Mutating a minibinder against the beta-lactamase repressor BlaI

The target was the beta-lactamase repressor BlaI from Acetivibrio.

Target sequence: MKKPALSDGEWKLMNLLWEKSPRTIAEMVAALKNDTAWTKATINIMLGRMINKGAVRCDDSRRSKLFYPIIDKEEAAVHETENFLSKVYNGSLSMMIASLAGQKALRAEDIEELYKILNEAEKEVEK

Starting binder sequence: NDDDEKEEKLEKLVNDLGKKLQESFEKVFEKIEDVKGIKKEFEKFEKHVIKVIKKFFKENNIPPKDKKEIKEALLEEIYDEYLDKVEEKKEAQQ

Structure prediction before any mutation:
Amino acid sequence: MKKPALSDGEWKLMNLLWEKSPRTIAEMVAALKNDTAWTKATINIMLGRMINKGAVRCDDSRRSKLFYPIIDKEEAAVHETENFLSKVYNGSLSMMIASLAGQKALRAEDIEELYKILNEAEKEVEK
Amino acid sequence: NDDDEKEEKLEKLVNDLGKKLQESFEKVFEKIEDVKGIKKEFEKFEKHVIKVIKKFFKENNIPPKDKKEIKEALLEEIYDEYLDKVEEKKEAQQ
Repeated sequence: MKKPALSDGEWKLMNLLWEKSPRTIAEMVAALKNDTAWTKATINIMLGRMINKGAVRCDDSRRSKLFYPIIDKEEAAVHETENFLSKVYNGSLSMMIASLAGQKALRAEDIEELYKILNEAEKEVEK
Repeated sequence: NDDDEKEEKLEKLVNDLGKKLQESFEKVFEKIEDVKGIKKEFEKFEKHVIKVIKKFFKENNIPPKDKKEIKEALLEEIYDEYLDKVEEKKEAQQ
């Protein structure tokens, strides 16, 4: 099953929850005070969608609703990366790397780190 | 995708309405000096907000599945504002 796609705004809320959970809506409004202009109502609606997507759960047993992340941050990041590659580079990691190299966005240190990462990944596949 | 664009558009519309309702709340309640006056005026204000929300649903063709969630979120936010205002005036009056 494909993991749910999160909007840019939903990513902001997920990052808050991964940093510290649970949170109330009032705490999320306060945390984003200088970032977004979202009202409590807006965040409430976004959280409802995130619950329907399976990204967040709500504990409504107390005076204030408490929100917890369900999905893992690393797993969500992989899914977002896969979505980006599919959308922009036809699913091709090599196209993305070629584009970055052509824009001189890869430093020598980056290239060496990529070789190390790819060599380690190659060992795991051959096991 | 198209569903994500529709959701983001709806969120922006709700956020804009929420800000307008907060501004309206501030204007209506800024000159009311006591708790009794705040409570009396809030009864009228809440009915007004419900009418505004119904107009918003009609003007923006809000899907039926979203109406309850949006209405509850907006009313809850305005009710929180009301509670904060009541507490503010209780402290001032001692």

All structures and binding effects described here were predicted by computation, and none was measured.

Trial 1. The A73S variant of the binder was predicted to keep about the same affinity. In the binder's third helix, A73 had rested against target A41 and N44. Serine retained the contact with A41 and used its hydroxyl to hydrogen-bond to N44. A small polar side chain apparently fitted as well as a methyl group, but the new bond brought no clear advantage, and the starting design was retained.

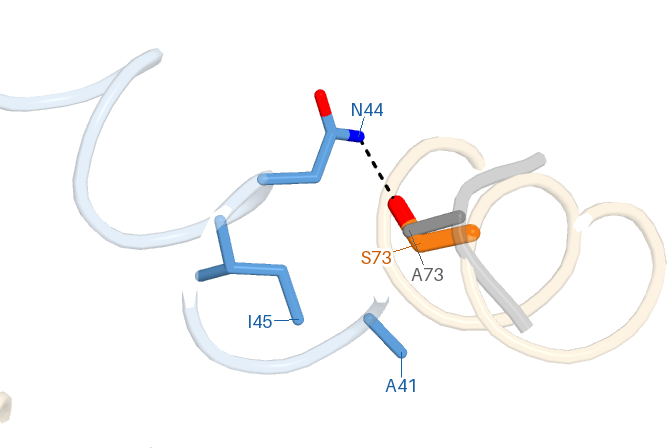
Binder mutation A73S, with the old side chain in gray, the new one in orange, and target A41, N44 and I45 in blue. These views use one predicted model apiece and draw its polar contacts as dashes; some don't hold up in repeat predictions, and the text doesn't count them.

Trial 2. With E11R in place, the binder was predicted to bind about as before. E11, in the first helix, had packed against target M46 and formed a salt bridge with R49, while lying near the like charge of target E10. Arginine lay against target W38, T42 and M46. Elsewhere, binder D66 and E69 paired with R49, binder A73 reached target I45, and binder E7 stopped packing against R49. These changes seemed to balance, and the mutation was not kept.

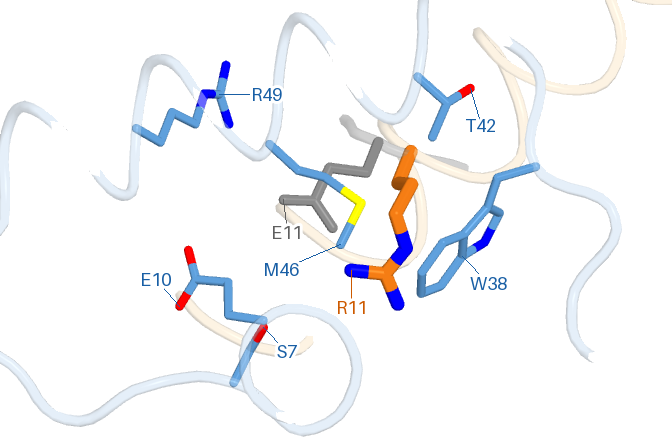
Binder mutation E11R with target S7, E10, W38, T42, M46 and R49.

Trial 3. The predicted effect of N15G was a large reduction in binding relative to the starting design. N15, in the binder's first helix, had nestled against target W38 and T42 and made hydrogen bonds to the backbone of T39 and the side chains of T39 and T42. The glycine variant could not be placed reliably on the target. Losing this network was the likely cause, although glycine also tends to destabilize helices. Asparagine stayed.

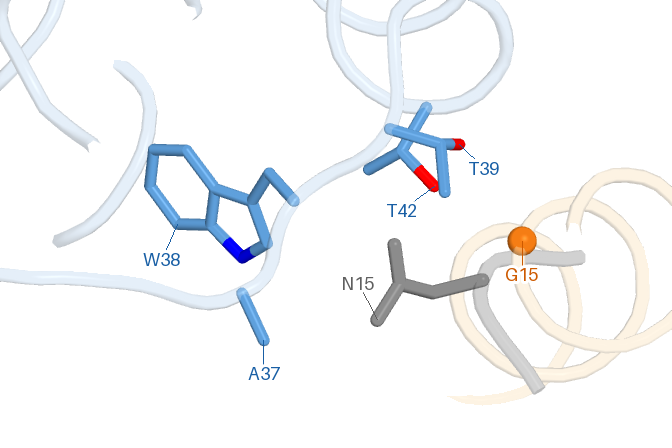
Binder mutation N15G with target A37, W38, T39 and T42.

Trial 4. Where L74V was made, the binder's computed affinity was essentially preserved. L74, in the third helix, had packed against target A41, which the shorter valine only grazed. Close contact from this position therefore seemed dispensable, at least while the side chain remained hydrophobic. The mutation was not carried forward.

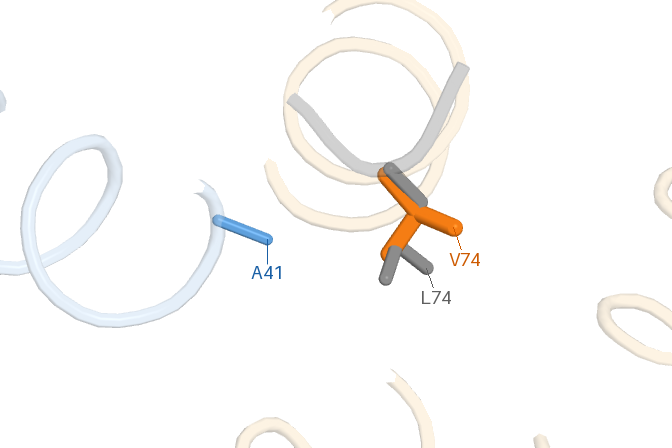
Binder mutation L74V beside target A41.

Trial 5. In the G18Y variant, the binder's modelled hold on the target was far weaker. G18, in the first helix, had made only glancing contact with target T39, and tyrosine left the complex without a dependable arrangement. The position lay about one helical turn from binder N15, so a bulky ring may have crowded the target loop that N15 engaged. Glycine was retained.

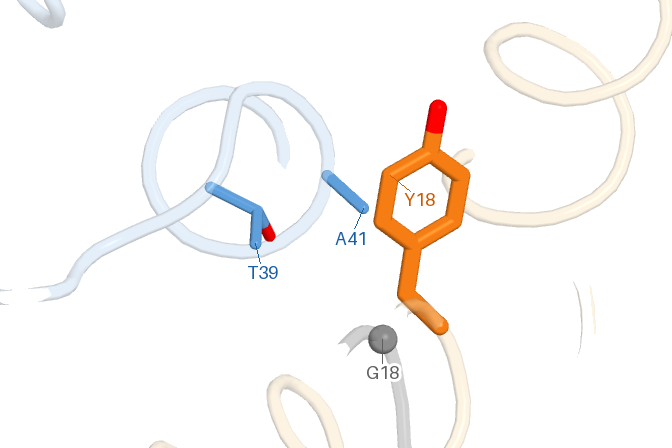
Binder mutation G18Y with target T39 and A41.

Trial 6. The E11S variant lost much of its predicted affinity. No trustworthy bound structure emerged to show what became of glutamate's contacts with target M46 and R49. Because arginine had been tolerated here, loss of the negative charge alone was a poor explanation. Glutamate and arginine both have methylene groups that can lie against M46, and serine was probably too short and polar to do the same. The mutation was discarded.

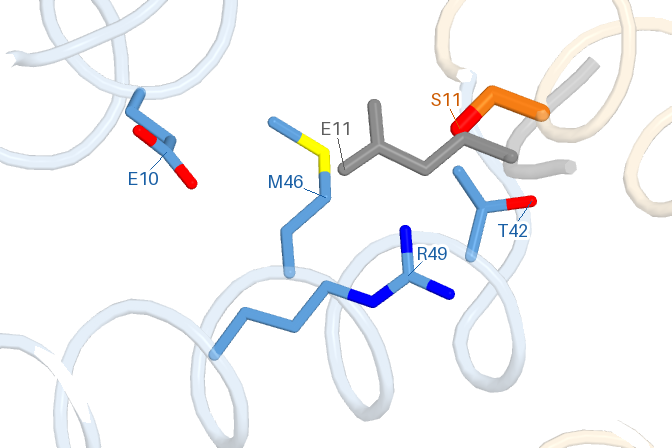
Binder mutation E11S with target E10, T42, M46 and R49.

Trial 7. Once Q22Y was introduced, the binder was expected to bind much as before. Q22, in the first helix, had only brushed target T39, and tyrosine found no lasting partner on the target. Binder A73 gained contact with target I45, while binder E77 lost its hydrogen bond to the backbone of target K40. Position 22 appeared peripheral, and the starting design remained the best design so far.

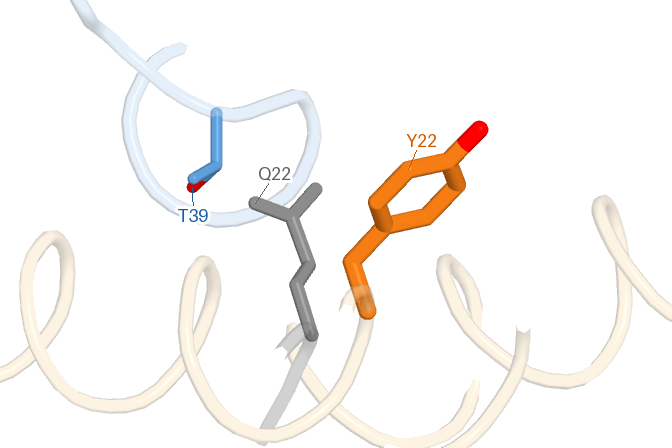
Binder mutation Q22Y near target T39.

Trial 8. E77Q improved predicted binding relative to the best design so far. E77, in the binder's third helix, had packed against target K40 and hydrogen-bonded to the backbone of K40 and A41. Glutamine kept the bond to A41, hydrogen-bonded to target T39, and packed against both K40 and A41. Its neutral amide can donate as well as accept hydrogen bonds and is less costly to bury than a carboxylate, which may have suited this junction of loop and helix. Binder D66 and E69 also gained salt bridges to target R49, and binder A73 met target I45. E77Q was carried forward.

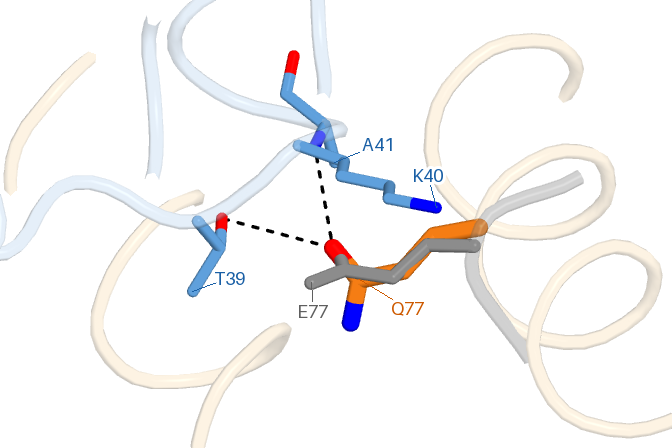
Binder mutation E77Q with target T39, K40 and A41.

Trial 9. When K44A was added to the E77Q design, predicted affinity held about level. Binder position 44 lay in the second helix, and neither lysine nor alanine made a persistent contact with the target. The salt bridges from binder D66 and E69 to target R49 disappeared without evident cost, suggesting that they contributed little. K44A was not kept.

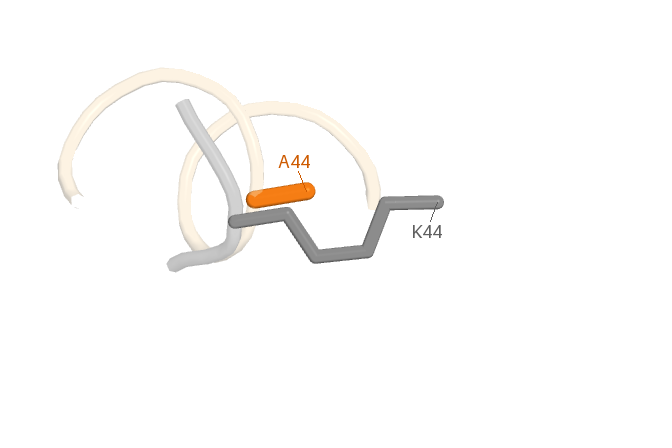
Binder mutation K44A, with no target residue close enough to be drawn.

Trial 10. In the L74S variant, the binder's predicted grip was much weaker. Leucine had rested on target A41, whereas the serine variant had no well-defined placement. Since valine had been tolerated while scarcely reaching A41, the loss of hydrophobic character probably mattered more than that particular contact. A nonpolar residue here may also have supported the binder's own helical packing. Leucine stayed.

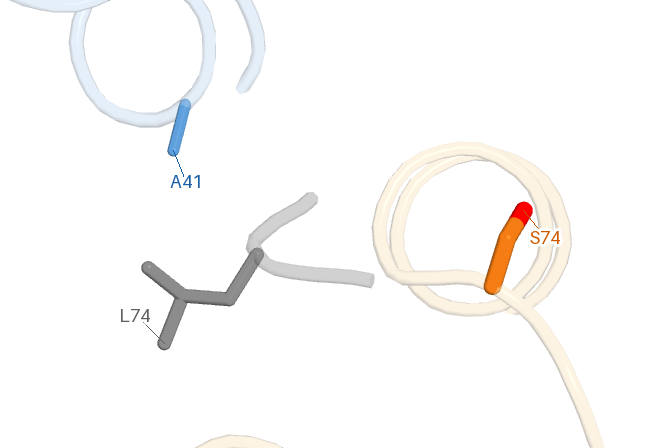
Binder mutation L74S beside target A41, with the variant laid onto the earlier design's pose.

Trial 11. The A73M variant suffered a large loss of computed affinity. In the best design so far, the methyl group of binder A73 sat against A41, N44 and I45 on a target helix. With methionine, no reliable binding geometry was found. Serine had been accommodated earlier, so the likely difficulty was fitting a long side chain where the helices approached closely. The mutation was dropped.

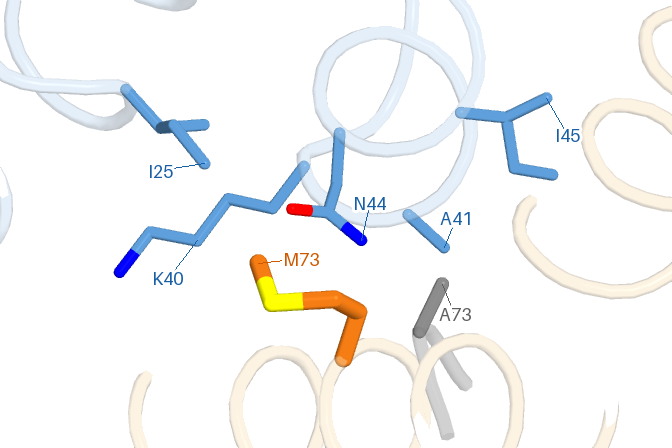
Binder mutation A73M with target I25, K40, A41, N44 and I45.

Trial 12. With A73L in place, the binder was predicted to bind far more loosely. Alanine's close fit against target A41, N44 and I45 again gave way to an uncertain complex. Leucine, like methionine, is hydrophobic and favors helices, so the shared result strengthened the inference that size was the constraint. Alanine was retained.

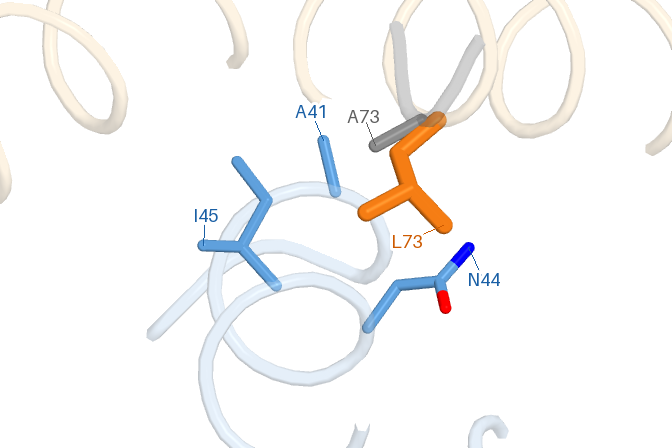
Binder mutation A73L with target A41, N44 and I45, the variant superimposed on the earlier design's pose.

Trial 13. The computed effect of E76K was reduced binding relative to the best design so far. E76, in the binder's third helix, had hydrogen-bonded to target N44 and formed a salt bridge with target K65. Lysine barely reached N44, and binder D66 lost its pairing with target R49. The charge reversal removed both a hydrogen-bond acceptor and the attraction to K65, which plausibly accounted for the decline. Glutamate stayed.

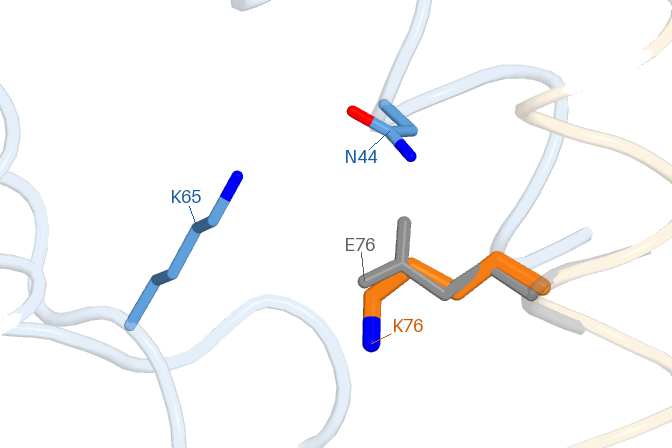
Binder mutation E76K with target N44 and K65.

Trial 14. Where F45Y was made, the binder's predicted affinity was largely preserved. Neither aromatic residue at this position in the second helix engaged the target consistently. The added hydroxyl thus appeared to be tolerated without offering anything to the interface, and the mutation was not adopted.

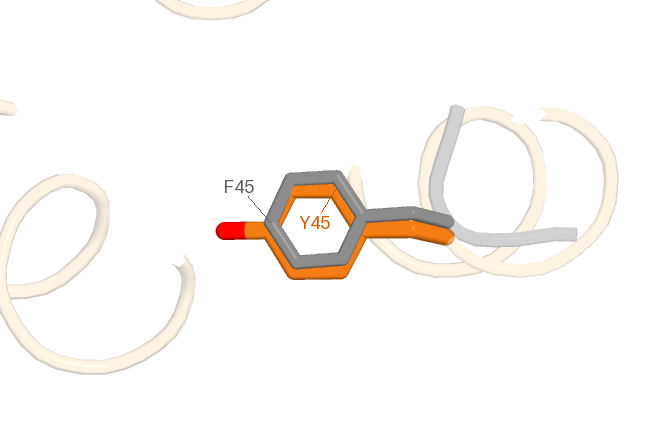
Binder mutation F45Y, with no target residue near enough to be shown.

Trial 15. In the D66E variant, the modelled hold on the target was about unchanged. D66, in the binder's third helix, had formed a salt bridge with target R49. The longer glutamate only skimmed R49 despite carrying the same charge, and binder E69 lost its bridge as well. As in trial 9, these ion pairs seemed expendable. The E77Q design remained the best design so far.

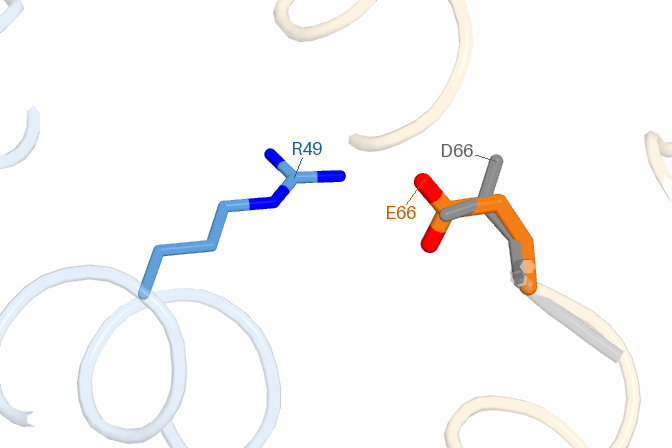
Binder mutation D66E beside target R49.

Trial 16. The L74K variant was predicted to lose a great deal of affinity. Replacing the leucine that touched target A41 left no credible bound arrangement. Lysine has a long aliphatic stem, but its charged tip is costly to shield from water. Together with the valine and serine results, this pointed to a need for a nonpolar side chain at binder position 74. The mutation was discarded.

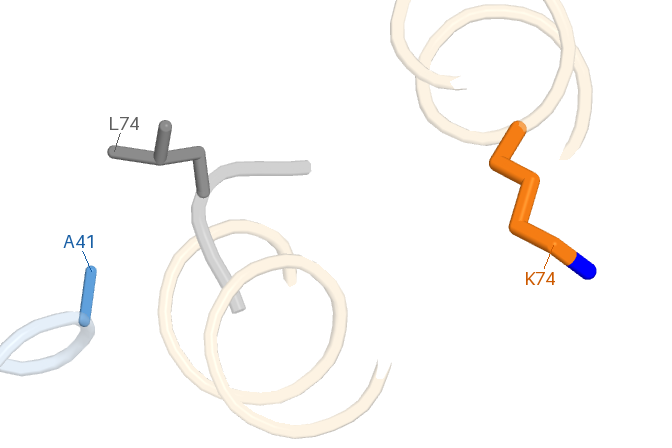
Binder mutation L74K beside target A41, with the variant overlaid on the earlier design's pose.

Trial 17. Once D80Q was introduced, the binder was expected to bind more loosely. D80, in the third helix, had formed a salt bridge with target K40, whereas neutral glutamine made only marginal contact with it. Binder D66 also lost its bridge to target R49. That pairing had been lost harmlessly before, so the missing charge opposite K40 was the likelier cause. Aspartate was retained.

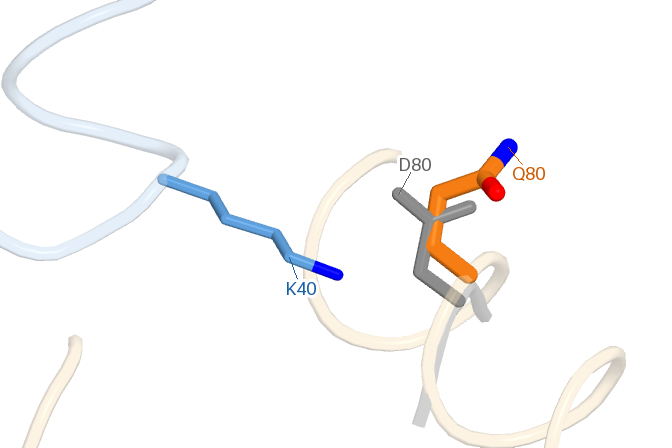
Binder mutation D80Q beside target K40.

Trial 18. The predicted effect of E11L was improved binding relative to the best design so far. Glutamate at this binder position had touched target M46 and paired with R49, but had also sat near the negative charge of target E10. Leucine packed against target I45 and M46, and binder E7 formed a salt bridge with R49, as it had in the starting design. The gain probably reflected nonpolar packing together with relief of repulsion. This reading also fitted the tolerance of arginine, with its aliphatic stem, and the loss with serine, which removed the charge but offered little to pack. E11L was carried forward alongside E77Q.

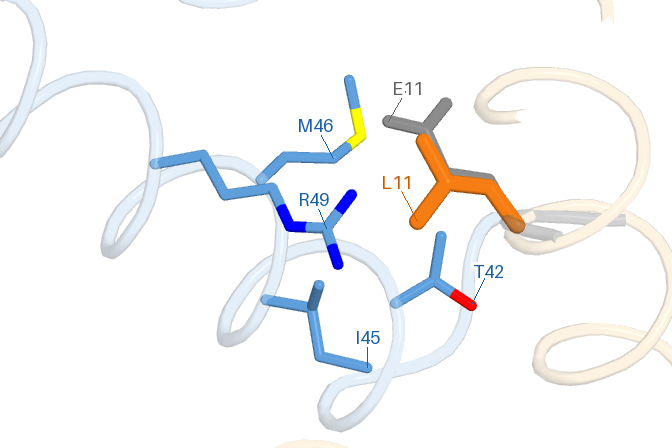
Binder mutation E11L with target T42, I45, M46 and R49.

Trial 19. When L10I was made in the design carrying E11L and E77Q, computed affinity stayed about the same. Binder L10, in the first helix, had lightly touched target R49, and isoleucine made no sustained target contact. Binder L11 lost its packing against target M46, while binder E7 no longer lay near the like charge of target E10. These changes may have offset each other, and L10I was not kept.

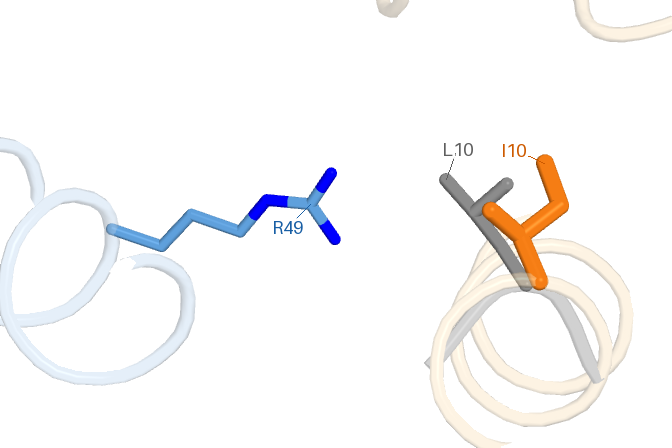
Binder mutation L10I near target R49.

The best design overall carried E11L and E77Q. It was predicted to bind far better than the starting design, and its interface was modelled with confidence.

Final binder sequence: NDDDEKEEKLLKLVNDLGKKLQESFEKVFEKIEDVKGIKKEFEKFEKHVIKVIKKFFKENNIPPKDKKEIKEALLEQIYDEYLDKVEEKKEAQQ

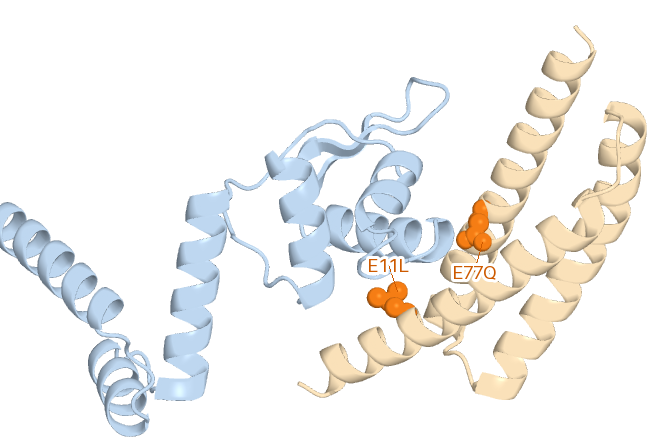
The whole final complex, with the target in pale blue, the binder in pale orange, and the side chains changed by E11L and E77Q as orange spheres.

The predictions favored a binder that met BlaI with its first and third helices. On the first helix, they favored leucine at position 11 against target I45 and M46, with binder V14, which was never varied, also lying against I45. Asparagine at position 15 supplied hydrogen bonds to target T39 and T42. Serine at 11, glycine at 15 and a bulky tyrosine at 18 were all strongly disfavored.

On the third helix, the predictions favored a small residue at 73 against target A41, N44 and I45, and a hydrophobic one, leucine or valine, at 74. They preferred acidic residues at 76 and 80, facing target N44 and K40 respectively, but neutral glutamine at 77, beside target T39, K40 and A41. The salt bridges from binder D66 and E69 to target R49 appeared optional, and the mutations tried at binder positions 10, 22, 44 and 45 made little difference. For predicted binding, the changes to avoid on the third helix were added bulk at 73, a polar or charged residue at 74, charge reversal at 76 and loss of the negative charge at 80.